The binder covered a patch on a Gammaproteobacteria oxidoreductase of the SgcJ/EcaC family, where one face of a helical stretch meets neighbouring strands and loops. The sequence used may be a single domain of that protein.

Target sequence: MEEMHPVEAVIAAADDAINREDIDAVMECYAEHAVLVVRPGMHAVGKGQIRQALMAIAEHFAHTLMVEQLTMEVLDSGNTALVVALTRISAKGMEPVDRKAIYVFERGSNGRWLCTIDNSYGHELLEGVHA

Starting binder, a 94-residue minibinder: SERRRRLRRRIEREEERIRRLKERLERLIEESEDDEEARRRARAAYRAAERLEREADRADDEDELFELSEEVLAVAVLVLILESELEERRRRRQ

Computed backbone of the complex, before any changes:
């Protein structure tokens, strides 16, 4: 019996790709119409915009960005997996930041898991909706 | 103190990023004259960049710097998206 959910392996591959700044490899982890939360109130929608967001993020941190999952919980309902994670973000010249992230993965007909929602802000997404 | 100097240098880097983003936004506004939606988005981002300049002048602790940095990044993402869309429109017309 598998001790680790397949999405954990996908996240590990994505983290490694981010940390190597291999944007092409990172993009392979996203579904075509995935949504990345850049910050509450701003989303990149679709792989085209996500690629641009990742390029901007890499430049913003002067190519020193590192991401690490400190802990994860996976809830699998068959073809959908919800991941709640504590994600550490660090870069040269900044104090590390830990975010309560929420990721949603969907399994395609070929059994491959792809990220459909990348929300590193968790419930903070609600700030500013009904302020 | 060394902590204070490090904070000042980080704020100065954000200020420089904002200045460069404003220059790119000015070009986007000028070069998107036949695309009202692109111009509107670029102008809104420019106004956001001007607000961030004022916030950078007032920032004096780690929390304020972190919030500033996140907003600067959001503007940078938008600028890159708008530039990519403009380049694509030009390629299709040529």
């Amino acid at each position: 019996m598998e001790e680790m959910h397949p999405v954990e392996a996908v996240i590990a591959a994505a983290d490694d790709a981010i940390n190597r700044e291999d944007i092409d490899a990172v993009m392979e982890c996203y579904a075509e119409h995935a949504v990345l939360v850049v910050r509450p109130g701003m989303h990149a929608v679709g792989k085209g915009q996500i690629r641009q967001a990742l390029m901007a993020i890499a430049e913003h941190f002067a190519h020193t960005l590192m991401v690490e999952q400190l802990t994860m919980e996976v809830l699998d309902s068959g073809n959908t997996a919800l991941v709640v994670a504590l994600t550490r973000i660090s870069a040269k010249g900044m104090e590390p930041v830990d975010r309560k992230a929420i990721y949603v993965f969907e399994r395609g007909s070929n059994g491959r898991w792809l990220c459909t929602i990348d929300n590193s802000y968790g419930h903070e997404l609600l700030e500013g909706v009904h302020a | 103190s060394e902590r204070r100097r490090r904070l000042r240098r980080r704020i100065e880097r954000e200020e420089e990023r904002i200045r460069r983003l404003k220059e790119r936004l000015e070009r986007l506004i000028e070069e998107s004259e036949d695309d009202e939606e692109a111009r509107r988005r670029a102008r809104a981002a420019y106004r956001a960049a001007e607000r961030l300049e004022r916030e950078a002048d007032r920032a004096d602790d780690e929390d304020e710097l972190f919030e500033l940095s996140e907003e600067v990044l959001a503007v940078a993402v938008l600028v890159l998206i708008l530039e990519s869309e403009l380049e694509e429109r030009r390629r299709r017309r040529q």

The binder's third helix made most of the starting contacts, running along the target from Gln49 to His60 and reaching over to Val38, Arg39 and Met42. Its first helix added hydrogen bonds from Arg10 and Arg17. Each step altered the binder and was compared with the reference, meaning the best design up to that point. All structures and outcomes here came from computer models, and none was checked by experiment.

## Step 1: Ile81Leu

Ile81Leu was predicted to bind far worse and was dropped. Ile81, on the third helix, had rested against the target's Gln49, whereas the leucine variant could not be placed reliably on the target. The two side chains are the same size but branch at different carbons, so shape may have mattered here.

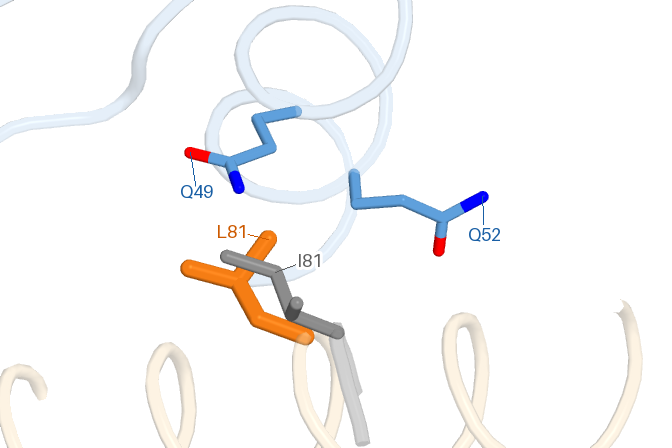
Ile81Leu near Gln49 and Gln52, with the old side chain in gray, the new one in orange and target residues in blue. In every panel, a dashed line is a polar contact in that particular model; the text goes by what most predictions agree on, which may be fewer bonds.

## Step 2: Ser84Asn

With Ser84Asn, the design was predicted to bind better and became the reference. Both residues lay against the target's Gln52. Asparagine's larger amide may have fitted that polar neighbour more fully, although no new hydrogen bond appeared.

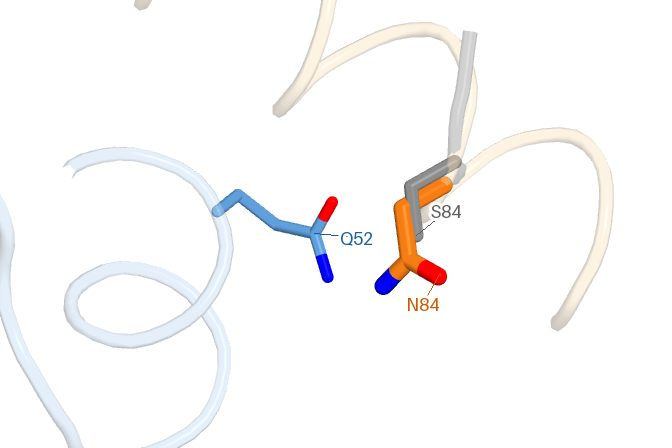
Ser84Asn beside the target's Gln52.

## Step 3: Ile81Leu

Ile81Leu, now combined with Asn84, was predicted to bind far worse and was discarded. In this reference Ile81 touched both Gln49 and Gln52 of the target, and leucine again left the binding arrangement uncertain. The repeat suggested that hydrophobicity alone was not enough at this position.

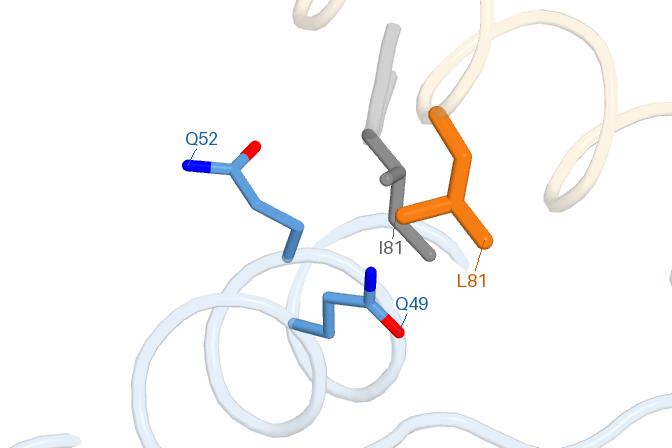
Ile81Leu with target residues Gln49 and Gln52.

## Step 4: Glu71Ser

The Glu71Ser variant was predicted to bind worse, so the reference stood. Glu71, on the third helix, had leaned on the target's Arg39 and formed a salt bridge with it. Serine, short and uncharged, only grazed the arginine, and the loss of reach, charge or both could have been responsible.

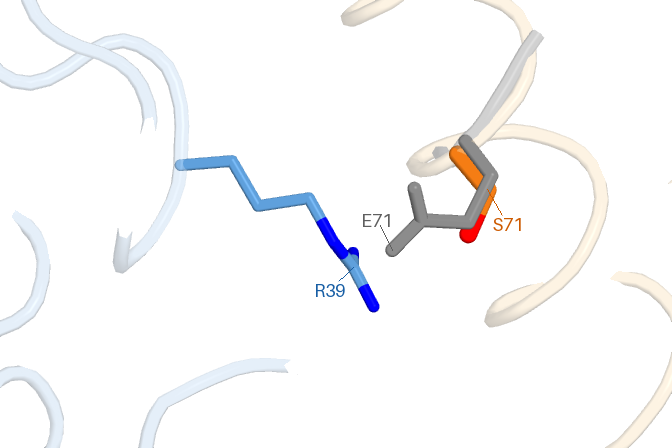
Glu71Ser next to the target's Arg39.

## Step 5: Glu85Tyr

Glu85Tyr was predicted to bind far worse and was not kept. Glu85 had hydrogen-bonded to the target's Gln49, while tyrosine found no lasting partner. Farther along the third helix, Glu71 stopped lying against the target's Arg39, Val77 lost Ala56 and Leu80 lost Met55. The glutamate may have helped to seat the whole helix.

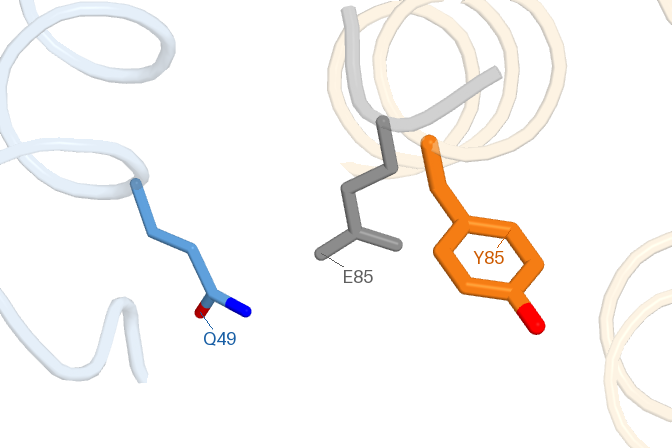
Glu85Tyr near the target's Gln49.

## Step 6: Ala74Ser

Ala74Ser gave a design that was predicted to bind worse, and alanine stayed. Ala74, in the middle of the third helix, sat against the target's Arg39. Serine kept that contact and also reached Met42, but possibly at the price of burying a hydroxyl without a hydrogen-bond partner.

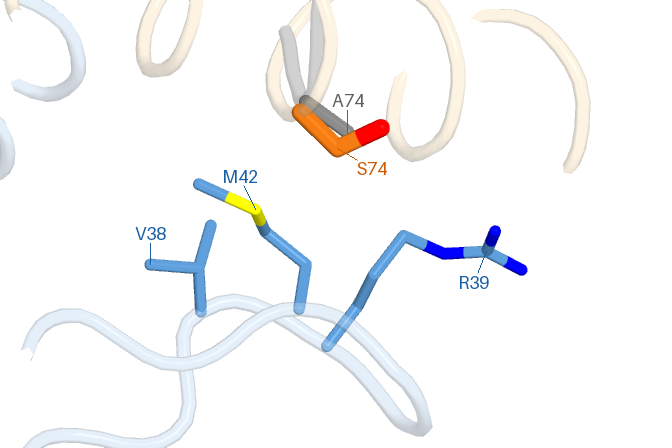
Ala74Ser among target residues Val38, Arg39 and Met42.

## Step 7: Leu80Tyr

Leu80Tyr was predicted to bind far better and was carried forward. Leu80 had covered Gln52, Met55 and Ala56 on the target helix. Tyrosine retained these contacts and added a hydrogen bond to the target's Glu59. Its ring probably offered a broad surface to the nonpolar patch while holding the hydroxyl out towards the acid beyond.

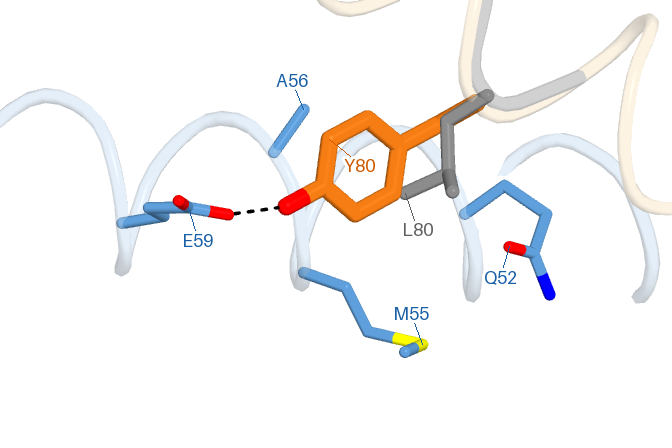
Leu80Tyr with the target's Gln52, Met55, Ala56 and Glu59.

## Step 8: Ala76Leu

For Ala76Leu, predicted binding was about the same, and the substitution was not adopted. Ala76 only brushed the target's Ala56, whereas leucine settled against both Ala56 and His60. There was apparently room for a larger nonpolar group, but filling it brought no clear benefit.

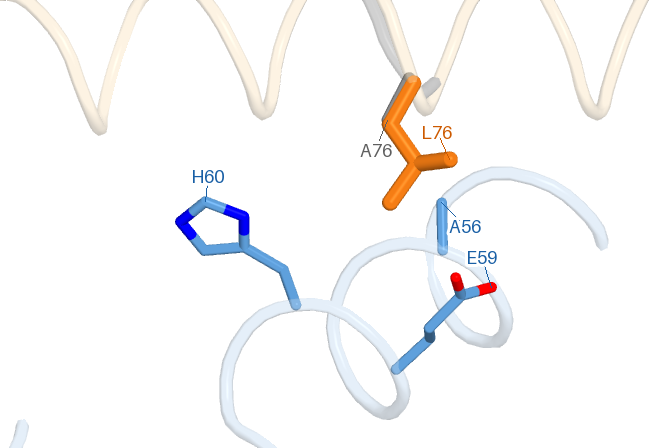
Ala76Leu facing the target's Ala56, Glu59 and His60.

## Step 9: Glu31Asp

Glu31Asp left predicted binding essentially unchanged, and the reference kept Glu31. This position on the first helix had no persistent contact with the target as either residue. Shortening an acidic side chain away from the interface would be expected to matter little.

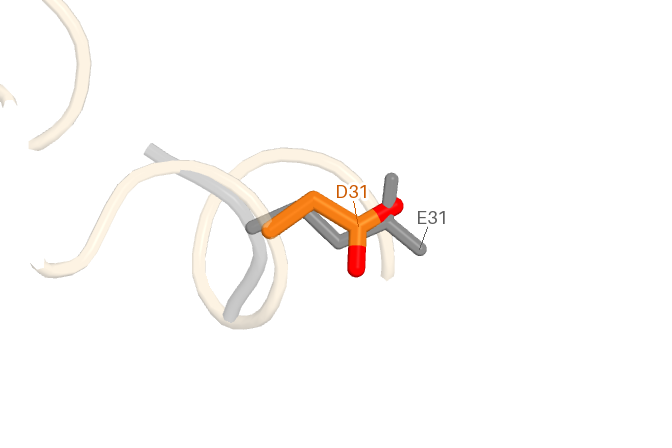
Glu31Asp, with no target residue close enough to be drawn.

## Step 10: Glu71Gln

The Glu71Gln design was predicted to bind about as well as the reference and was set aside. Glutamine gave up the salt bridge to the target's Arg39 and kept only a faint contact. Serine had lost the same bridge and fared worse, so charge alone did not explain that result. Side-chain length, or glutamine's greater preference for helices, may have made the difference.

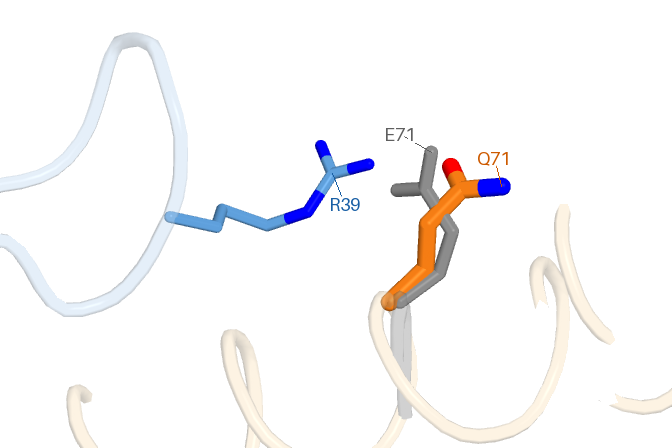
Glu71Gln beside the target's Arg39.

## Step 11: Tyr80Asp

Tyr80Asp was predicted to bind far worse, so tyrosine remained. Aspartate hardly reached the target's Gln52 and Ala56, and lost both Met55 and the hydrogen bond to Glu59. The binder's Arg17 also let go of the target's His60. A short, charged group probably could not cover the patch as leucine and tyrosine had, and Glu59 may have repelled it.

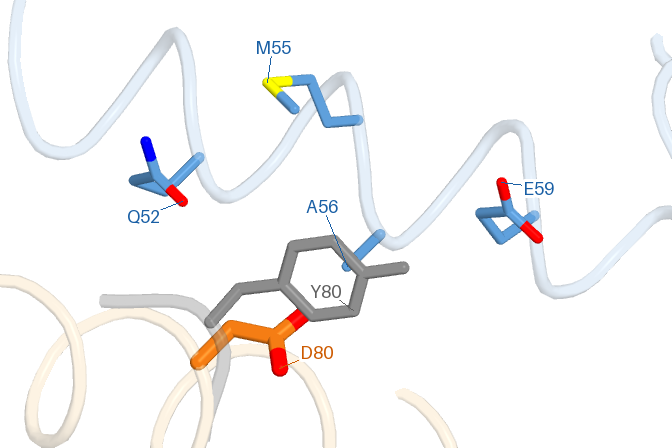
Tyr80Asp with target residues Gln52, Met55, Ala56 and Glu59.

## Step 12: Ala74Lys + Glu85Ser

Together, Ala74Lys + Glu85Ser were predicted to bind far worse, and neither was retained. Lys74 lay against the target's Met42 instead of Arg39, while the binder's Glu70 gained contact with that arginine. Ser85 lost the hydrogen bond to the target's Gln49. A positive charge near Arg39 and the missing bond were both plausible causes, but their effects could not be separated.

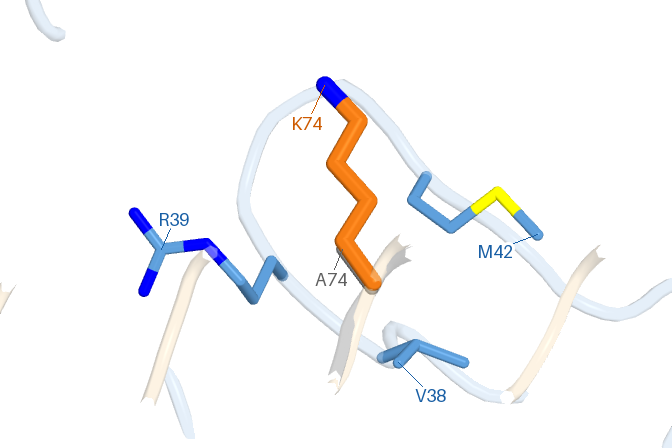
Ala74Lys near the target's Val38, Arg39 and Met42.

## Step 13: Arg10Ile + Arg17Tyr

The first-helix pair Arg10Ile + Arg17Tyr was predicted to bind worse and was dropped. Arg10 had only a marginal contact with the target's Gly93 in this reference, and isoleucine had no consistent one. Arg17 had lain against the target's His60 and hydrogen-bonded to its backbone, whereas tyrosine merely skimmed it. Losing that bond was a plausible cause, though neither substitution was tried alone.

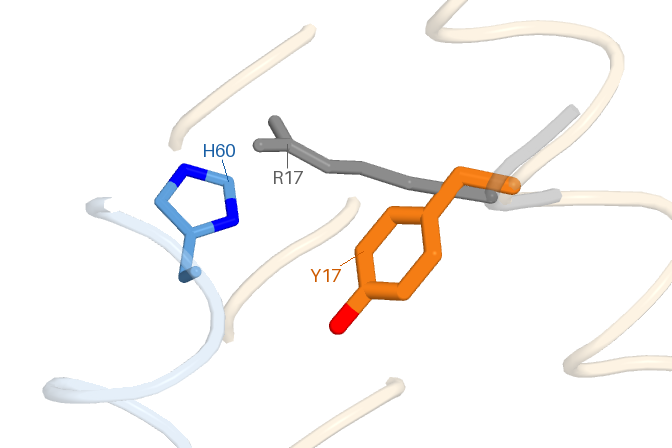
Arg17Tyr beside the target's His60.

## Step 14: Leu78His

Leu78His made no real difference to predicted binding and was not taken up. Leu78, on the third helix, lay at the fringe of the target's Met42, and histidine made fuller contact with it. The added contact may have been too peripheral to help.

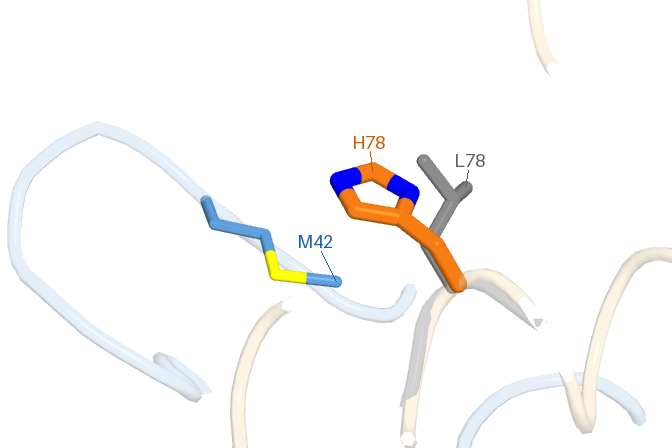
Leu78His next to the target's Met42.

## Step 15: Ala76Gln

With Ala76Gln, the design was predicted to bind worse, leaving the reference in place. Glutamine turned alanine's light touch on the target's Ala56 into a hydrogen bond with its backbone. Since leucine had been tolerated, size was an unlikely explanation. The new bond may not have repaid the cost of stripping water from the amide.

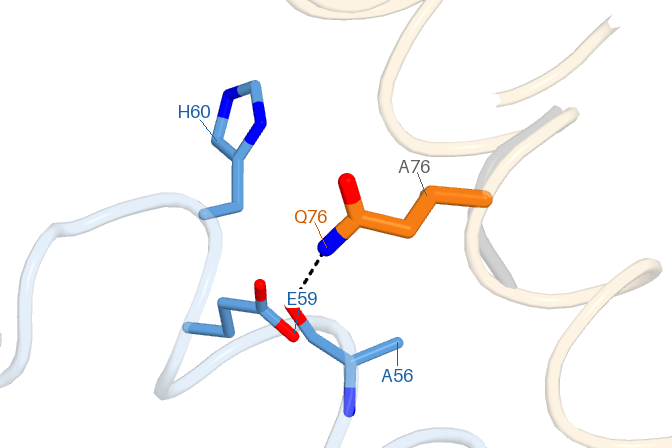
Ala76Gln with the target's Ala56, Glu59 and His60.

## Step 16: Leu73Ala + Ala74Val

Leu73Ala + Ala74Val was predicted to bind far worse and was discarded. Leu73 had touched the target's Ile57 and His60, but alanine reached only His60. Val74 kept the target's Arg39 and added Met42, while the binder's Val77 gained Ile57 and Leu78 gained Met42. A gap at 73, crowding at 74 or both may have shifted the helix into a poorer fit.

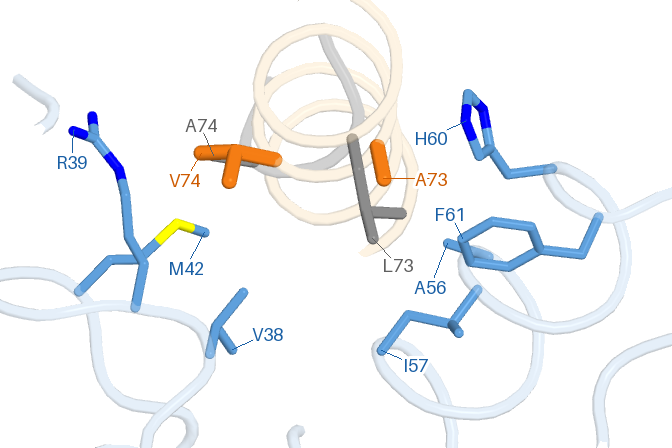
Leu73Ala + Ala74Val among the target's Val38, Arg39, Met42, Ala56, Ile57, His60 and Phe61.

## Step 17: Arg4Glu + Arg17Lys

The combination Arg4Glu + Arg17Lys was predicted to bind better and became the reference. Position 4, early in the first helix, stayed out of regular contact with the target. Lys17 reproduced arginine's contact with the target's His60, including the backbone hydrogen bond. The contacts therefore did not explain the gain, and neither substitution could be credited alone.

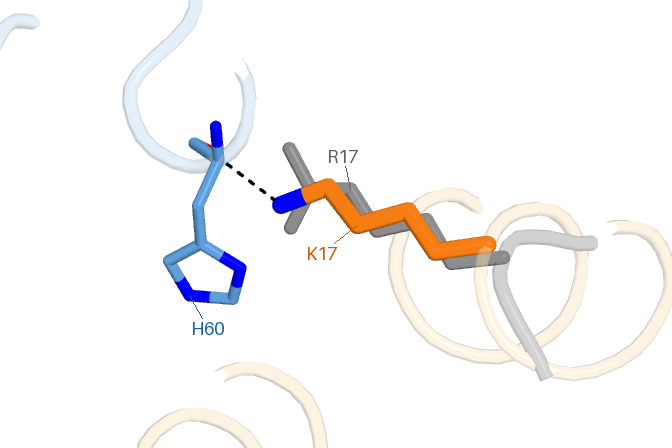
Arg17Lys against the target's His60.

## Step 18: Glu14Gln

Predicted binding held about level with Glu14Gln, which was not carried forward. On the first helix, glutamate and glutamine both just grazed the target's His60, so the charge seemed to contribute little.

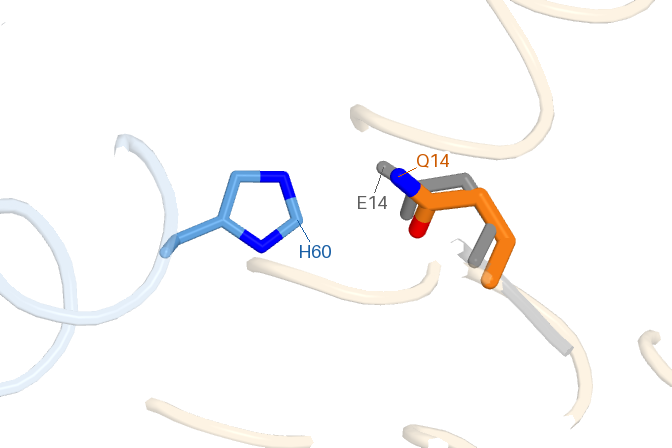
Glu14Gln near the target's His60.

## Step 19: Leu78Asn

Leu78Asn was predicted to bind much like the reference, and leucine was kept. Asparagine made fuller contact with the target's Met42, while the binder's Val77 lost its contact with Ala56. Along with the histidine result, this suggested a tolerant position.

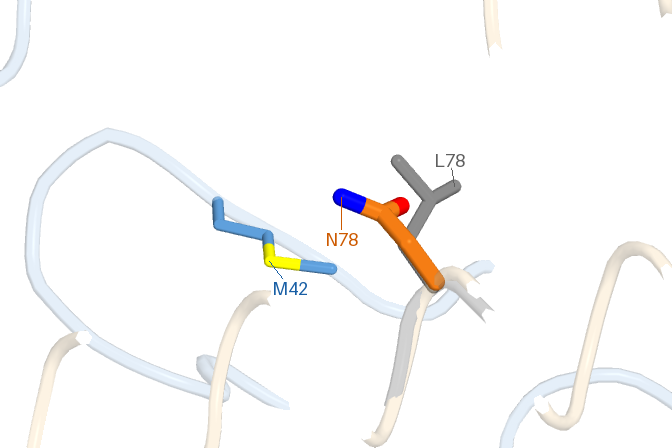
Leu78Asn beside the target's Met42.

## What the predictions favored

The best design came from step 17 and carried Arg4Glu + Arg17Lys + Leu80Tyr + Ser84Asn. It was predicted to bind far better than the starting binder, with a confidently modelled interface.

Final binder: SERERRLRRRIEREEEKIRRLKERLERLIEESEDDEEARRRARAAYRAAERLEREADRADDEDELFELSEEVLAVAVLVYILENELEERRRRRQ

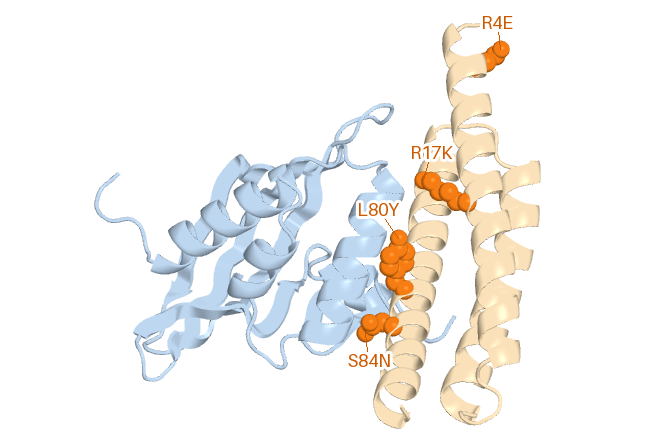
The whole final complex, with the target in pale blue, the binder in pale orange and side chains that differ from the start as orange spheres.

The predictions favored a nonpolar strip along the binder's third helix: Leu73 against the target's Ile57 and His60, a small Ala74 against Arg39, and Val77 among Val38, Met42, Ala53 and Ala56. The strip continued with Tyr80 over the target's Gln52, Met55 and Ala56, and Ile81 against Gln49 and Gln52. Tyr80 gave the largest predicted gain, although its hydrogen bond to Glu59 was absent from the final model, so the ring's coverage may have mattered more.

Around that strip, the models preferred asparagine at 84, glutamate at 85, glutamate or glutamine at 71, and lysine or arginine at 17 to reach the backbone of the target's His60. The binder's Phe66 met the target's Val97, Ser69 and Val72 met His60, and Glu70 bonded to Arg99 and Tyr121. Like Val77, these were never varied, so their importance was inferred from contacts alone.

The substitutions to avoid, on these predictions, were leucine at 81, aspartate at 80, tyrosine at 85, serine at 71 or 74, and glutamine at 76. Larger residues at 74, alanine at 73 and removal of the basic side chains at 10 and 17 were also suspect, though tried only in pairs. Positions 14, 31 and 78 tolerated what was tried, and extra contact at 76 or 78 brought no predicted gain.